The target was a DUF1905 domain-containing protein from Sphingomonadales.

Target sequence: MSDDAYATTTTLWRWSGGANGGDWFFVTVDGEVGEALSATALMHRLETGRRAGWGSVKVTVQVGETEWRTSAFPSKERGWMVPIKASVRKAEGLIEGEAFALQLKF

Starting nanobody, numbered sequentially along the chain: EVQLQASGGGLVQAGGSLRLSCAASRSISSFLASGWYRQAPGKQRELVASIYFDGATRYPDSVKGRFAISRDNAENTVYLQMNSLKPEDTAVYYCNTLDDDDNEFWGQGTQVTVSS

All structures and outcomes described here were predicted by a model, and none was measured experimentally.

## Round 1: CDR3 positions 96 and 104

N96D/E104L came out far behind the starting design in the prediction. The binder's Asn96 had only grazed target Trp54, while its Glu104 had hydrogen-bonded to that tryptophan. Leucine cannot accept such a bond, which may have contributed, but the variant could not be placed reliably on the target. The starting design remained the current lead.

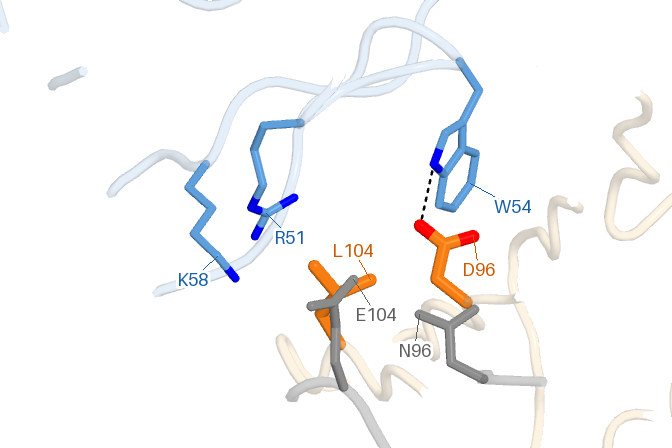
N96D/E104L near target Arg51, Trp54 and Lys58, with old side chains in gray, new ones in orange and target residues in blue. Dashes in these pictures mark polar contacts in a single prediction; the discussion ignores those that don't recur across predictions.

## Round 2: CDR3 positions 101 and 102

The predicted effect of D101E/D102A was positive, and the pair entered the current lead. Glu101 preserved the salt bridge to target Lys85. Ala102 still packed against target Lys58 and Thr70 but gave up the aspartate's salt bridges to Lys58 and Arg69 and its hydrogen bond to Ser71. Polar contacts from binder Ser29, Asp54 and Glu104 also disappeared, so the contacts did not explain the gain.

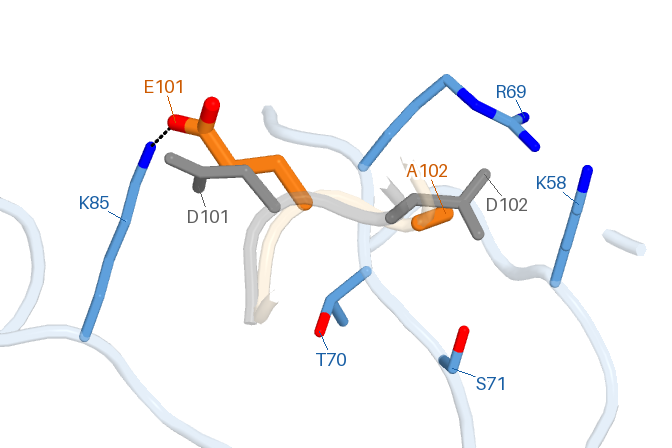
D101E/D102A beside target Lys58, Arg69, Thr70, Ser71 and Lys85.

## Round 3: CDR2 position 58 and CDR3 position 96

R58D/N96V came out ahead and was carried forward. Binder Arg58 had hydrogen-bonded to the backbone of target Pro74, whereas Asp58 had no persistent partner in this model. Val96 packed against target Trp54, as the asparagine had in the current lead, and its nonpolar side chain may have suited the ring better. Binder Leu47 also gained packing on that tryptophan, Glu104 recovered its hydrogen bond to it, and binder Asp54 regained a salt bridge to target Arg78.

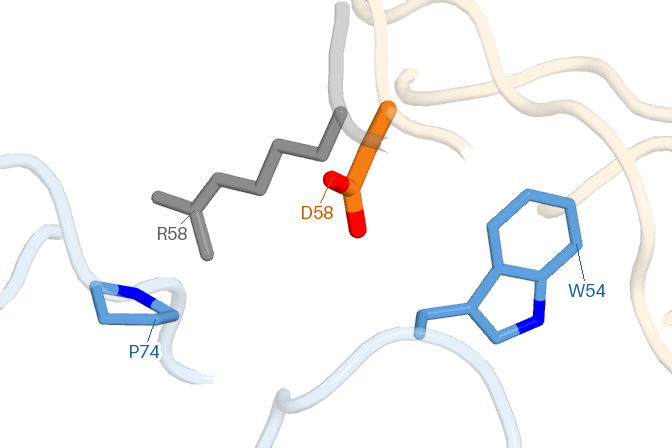
R58D with target Trp54 and Pro74.

## Round 4: CDR1 position 30 and CDR2 position 59

S30R/Y59Q left the prediction essentially unchanged and was not retained. Binder residue 30 only brushed target Trp24 as either serine or arginine, and residue 59 had no stable target contact in either form. Both apparently lay outside the core of the interface.

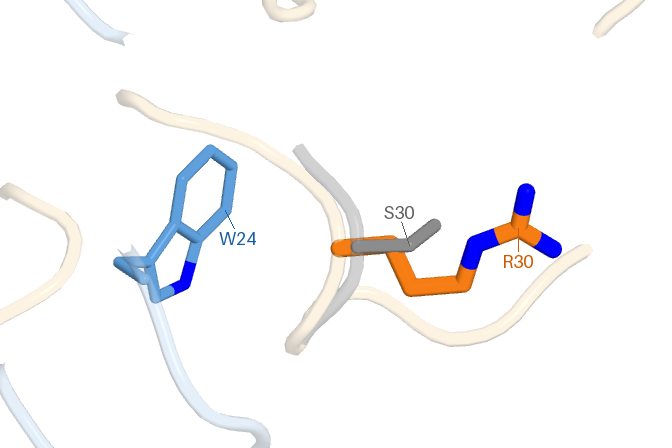
S30R next to target Trp24.

## Round 5: CDR3 positions 98 and 100

L98M/D100L fell behind the current lead. Met98 packed against target Trp54 and Phe73, as leucine had. Leu100 added target Phe26 to the aspartate's contacts with Trp24 and Pro83 but lost the backbone hydrogen bond to Thr70. The binder also shifted, gaining hydrogen bonds around target Gly53 and Trp54, losing CDR1 contacts and bringing its Asp54 near the like-charged target Glu77. The extra hydrophobic contact apparently did not compensate for this rearrangement.

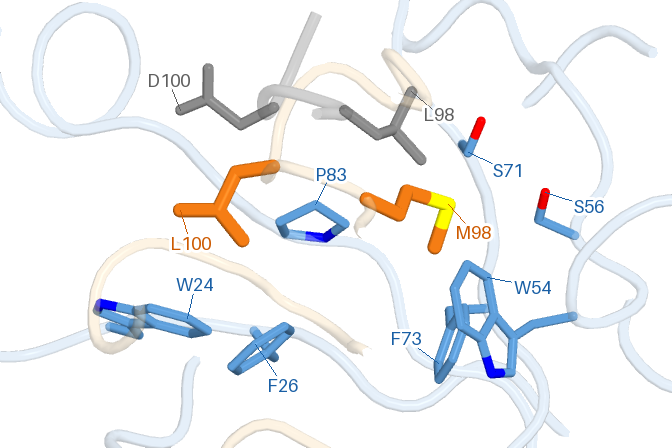
L98M/D100L among target Trp24, Phe26, Trp54, Phe73 and Pro83.

## Round 6: CDR2 positions 52 and 53

Y52L/F53W came out ahead in the prediction and became part of the current lead. Leu52 kept the packing on target Phe73 without the tyrosine's hydrogen bond to the target Trp54 backbone. Binder Trp53 retained the phenylalanine's contacts with target Trp15, Trp24, Phe26 and Met81 and also reached Phe73. The larger ring plausibly filled this aromatic patch better, outweighing a few contacts lost elsewhere, although neither substitution was tested alone.

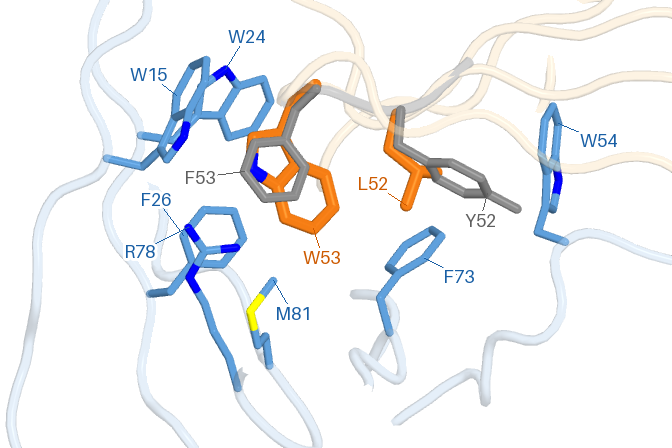
Y52L/F53W against target Trp15, Trp24, Phe26, Trp54, Phe73 and Met81.

## Round 7: CDR1 position 32 and CDR2 position 50

L32R/S50N had a strongly negative predicted effect and was discarded. Binder Leu32 had rested against target Trp24, Phe26, Phe73 and Pro83, and Ser50 against target Trp54. The variant yielded no trustworthy binding geometry. A charged arginine in the leucine's hydrophobic surroundings was a likely cause, though Asn50 could also have interfered.

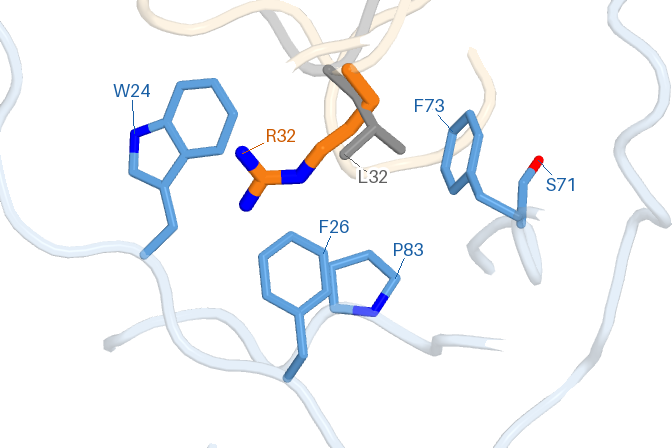
L32R with target Trp24, Phe26, Ser71, Phe73 and Pro83.

## Round 8: CDR2 position 58 and CDR3 position 100

With D58Y/D100Y, the design came out far behind and was dropped. In the current lead, binder Asp58 had by now formed a salt bridge with target Arg51, which Tyr58 replaced with packing alone. Tyr100 kept the contact with target Trp24 and the backbone hydrogen bond to Thr70, and added Pro83. Binder Leu47 lost its packing on target Trp54. Losing the charge pair may have mattered, as may the bulk of two new rings.

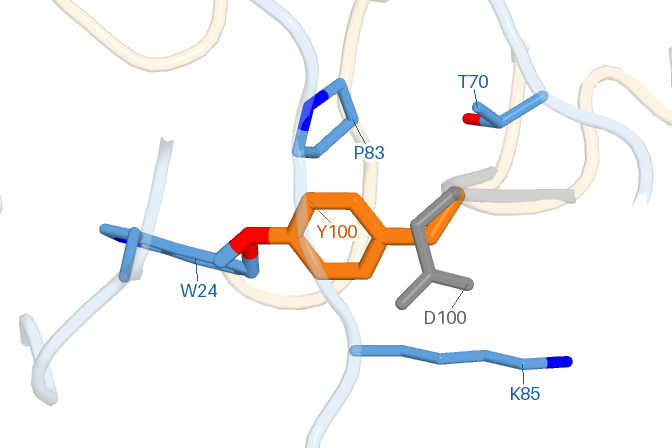
D100Y near target Trp24, Thr70, Pro83 and Lys85.

## Round 9: CDR2 position 52 and CDR3 position 100

The predicted effect of L52N/D100E was strongly negative, so the current lead stood. Polar Asn52 did not sustain the leucine's packing on target Phe73. Glu100 lost both the contact with target Trp24 and the backbone hydrogen bond to Thr70, which it now only skimmed. Two separate loops thus lost contacts, and either loss could have driven the result.

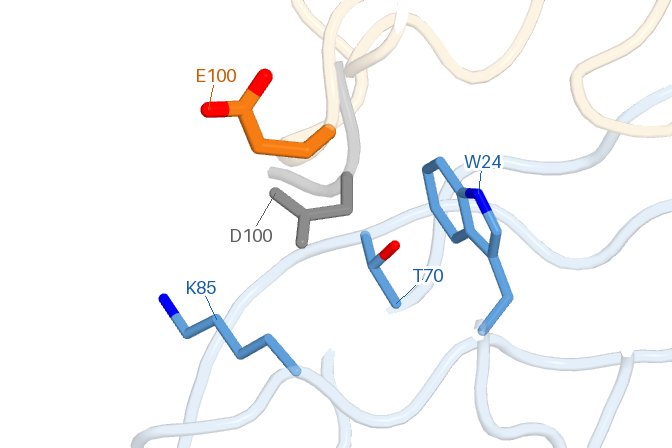
L52N/D100E at binder position 100, with target Trp24, Thr70 and Lys85.

## Round 10: CDR1 position 31 and CDR2 position 58

F31W/D58Q came out behind and was not kept. Binder residue 31 made only marginal contact with target Trp24 before and after. Neutral Gln58 lost the salt bridge to target Arg51 and found no lasting replacement. As in round 8, this suggested value in an acidic residue there, although Trp31 may have carried its own cost.

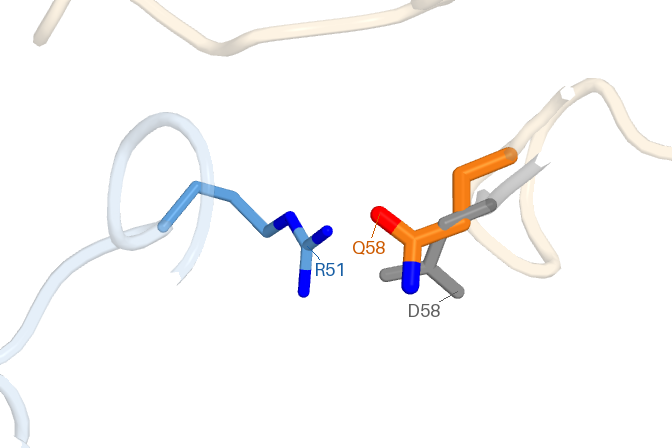
D58Q opposite target Arg51.

## Round 11: CDR3 position 102

A102Q had a positive predicted effect and was adopted into the current lead. Alanine had simply packed against target Lys58 and Thr70. Glutamine extended that packing to Arg69 and hydrogen-bonded to Arg69 and to the backbones of Val59 and Thr70. Binder Ser29 also recovered its backbone hydrogen bond to target Trp24, and binder Asn73 its packing on target Asn20. The gain belonged to this single substitution, probably because a long, neutral amide could both donate and accept hydrogen bonds along the target's strands.

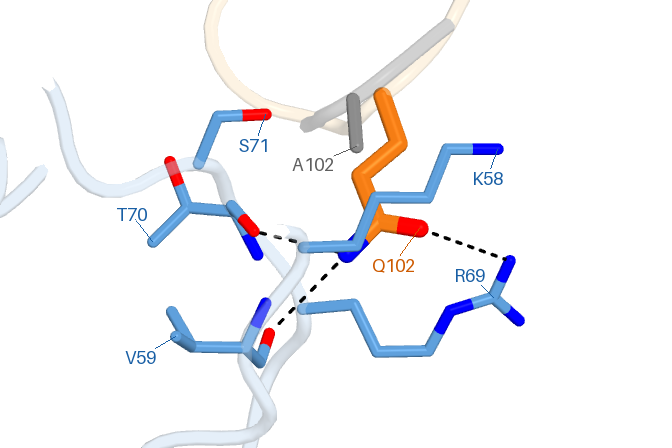
A102Q beside target Lys58, Val59, Arg69, Thr70 and Ser71.

## Round 12: CDR1 positions 29 and 32

S29T/L32V finished far behind in the prediction and was set aside. Binder Ser29 had packed on target Gly21 and made a backbone hydrogen bond to Trp24, while Leu32 had lain against the aromatic patch. No dependable complex emerged for the variant. Both replacements branch close to the backbone and may have distorted the loop, and valine also has less reach than leucine.

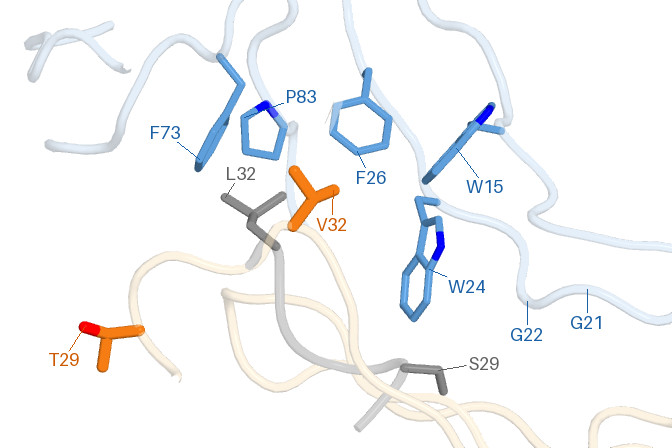
S29T/L32V near target Gly21, Trp24, Phe26, Phe73 and Pro83.

## Round 13: CDR1 positions 30 and 35

For S30A/G35Y, the predicted effect was large and negative, and the current lead was kept. Binder residue 30 stayed at the fringe of target Trp24. Gly35 had lain just within reach of target Trp54, whereas Tyr35 packed on target Gly53. Binder Ala33, Leu47 and Val96 lost their contacts with the tryptophan, and Leu52, Ala56 and Asp58 met it instead. The bulky tyrosine had probably displaced the ring from its usual seat.

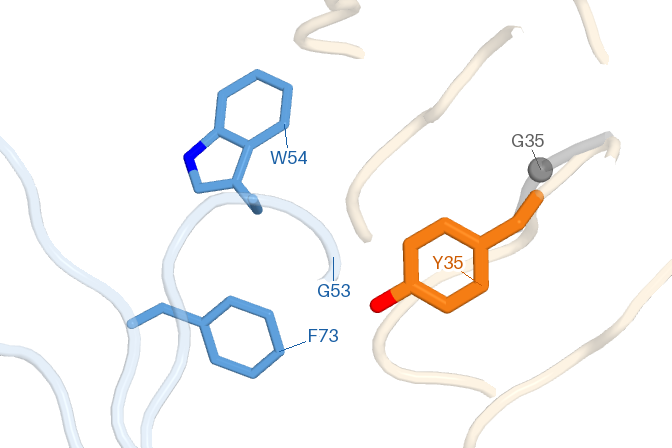
G35Y with target Gly53, Trp54 and Phe73.

## Round 14: CDR3 positions 96 and 102

V96N/Q102I came out far behind and was not taken further. Binder Val96 had packed on target Trp54, and Gln102 had hydrogen-bonded to target Val59, Arg69 and Thr70. The variant's position on the target was too uncertain to assign contacts. Earlier leads had tolerated Asn96, so suspicion fell more on the branched, nonpolar isoleucine at a polar site.

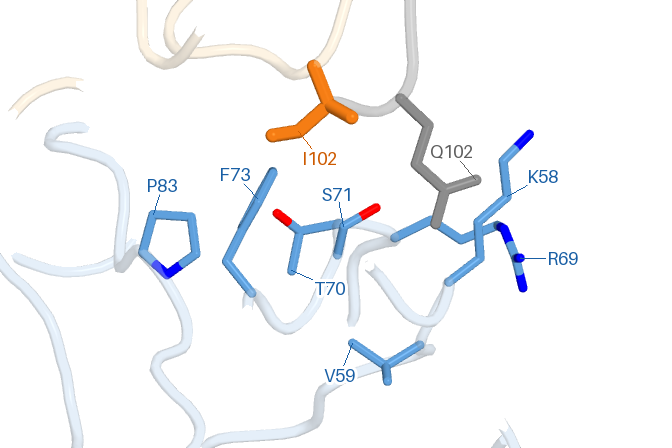
Q102I near target Lys58, Val59, Arg69, Thr70 and Ser71.

## Round 15: CDR1 position 34 and CDR2 position 53

The prediction put S34N/W53H far behind the current lead, which was retained. Binder residue 34 had minimal contact with target Trp54 in both forms. His53 kept target Trp15 and Phe26 but lost Trp24, Phe73 and Met81. The smaller, more polar ring probably covered too little of this patch, despite added polar contacts from binder Ser29 and Asp54.

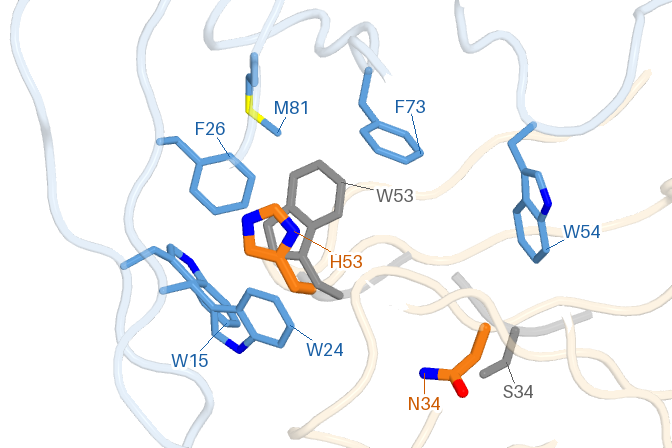
S34N/W53H with target Trp15, Trp24, Phe26, Trp54, Phe73 and Met81.

## Round 16: CDR1 position 31

The predicted effect of F31I was negative, and Phe31 stayed in the current lead. Neither side chain did more than graze target Trp24. However, binder Ser29 lost its contacts with target Gly21 and Trp24, and Leu32 lost target Phe26. Phenylalanine therefore seemed to act indirectly, holding CDR1 in a shape that positioned its neighbors.

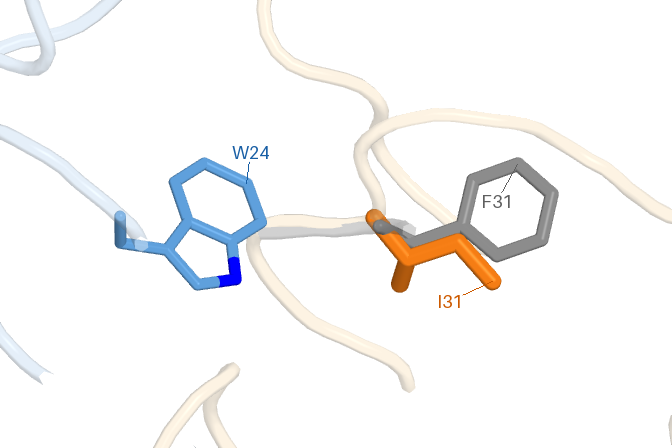
F31I next to target Trp24.

## Round 17: CDR3 positions 100 and 102

D100E/Q102R came out behind and was not adopted. Glu100 kept target Trp24 and the backbone hydrogen bond to Thr70, but exchanged packing on Pro83 for Lys85. Arg102 preserved the glutamine's packing, lost its hydrogen bonds and placed a positive charge near target Arg69, a probable source of repulsion. Binder Leu98 also lost contact with target Phe73.

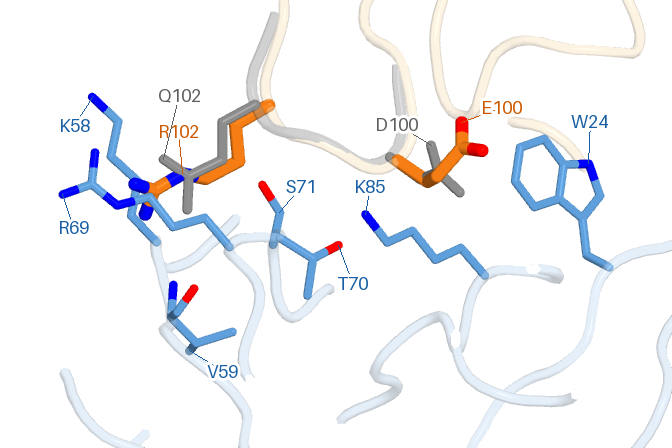
D100E/Q102R among target Trp24, Lys58, Val59, Arg69, Thr70 and Lys85.

## Round 18: CDR1 positions 31 and 32

F31V/L32M had a strongly negative predicted effect and was not carried forward. Val31 remained peripheral to target Trp24, and Met32 kept target Trp24, Phe73 and Pro83 but lost Phe26. Binder Ser30 gained packing on target Trp24, while binder Trp53 lost it and Ser29 lost its contacts with target Gly21 and Trp24. The resemblance to round 16 suggested that removing Phe31 had again disturbed the loop, perhaps compounded by the methionine.

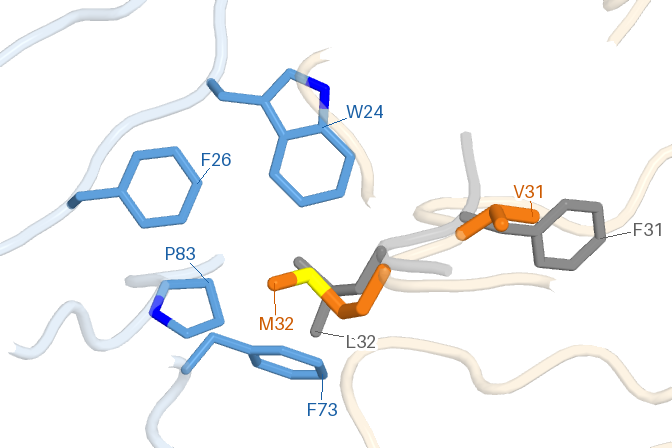
F31V/L32M with target Trp24, Phe26, Phe73 and Pro83.

## The resulting design and the target's preferences

The best design was the lead from round 11, carrying Y52L/F53W/R58D/N96V/D101E/D102Q. It came out far ahead of the starting nanobody, with a confidently predicted interface.

Final sequence: EVQLQASGGGLVQAGGSLRLSCAASRSISSFLASGWYRQAPGKQRELVASILWDGATDYPDSVKGRFAISRDNAENTVYLQMNSLKPEDTAVYYCVTLDDEQNEFWGQGTQVTVSS

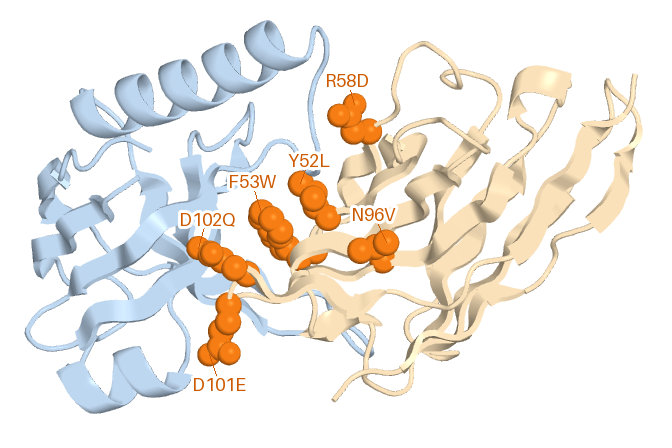
The whole final complex, with the target in pale blue, the binder in pale orange and side chains that differ from the start as orange spheres.

The predictions favored hydrophobic coverage of the target patch formed by Trp15, Trp24, Phe26, Phe73, Met81 and Pro83. A large aromatic at binder position 53 and leucines at 32, 52 and 98 provided it, with Ser29 holding the edge and Phe31 apparently supporting CDR1. Target Trp54 was accommodated by small or aliphatic binder residues (Ala33, Leu47, Ser50, Val96 and Leu98), with a hydrogen bond from Glu104 and room left by Gly35.

Around these aromatic contacts, the predictions favored acidic residues at binder positions 58 and 101, facing target Arg51 and Lys85. They also favored aspartate at 100, whose backbone bonded to target Thr70, and glutamine at 102 for hydrogen bonds to target Val59, Arg69 and Thr70.

The predictions disfavored replacing binder Phe31, Leu32 or Asp100, placing a small polar side chain at 52 or 53, adding bulk at 35, removing the charge at 58, and putting isoleucine or a positive charge at 102. Most of these substitutions were tested in pairs, so the clearest individual evidence supported glutamine over alanine at 102 and phenylalanine over isoleucine at 31.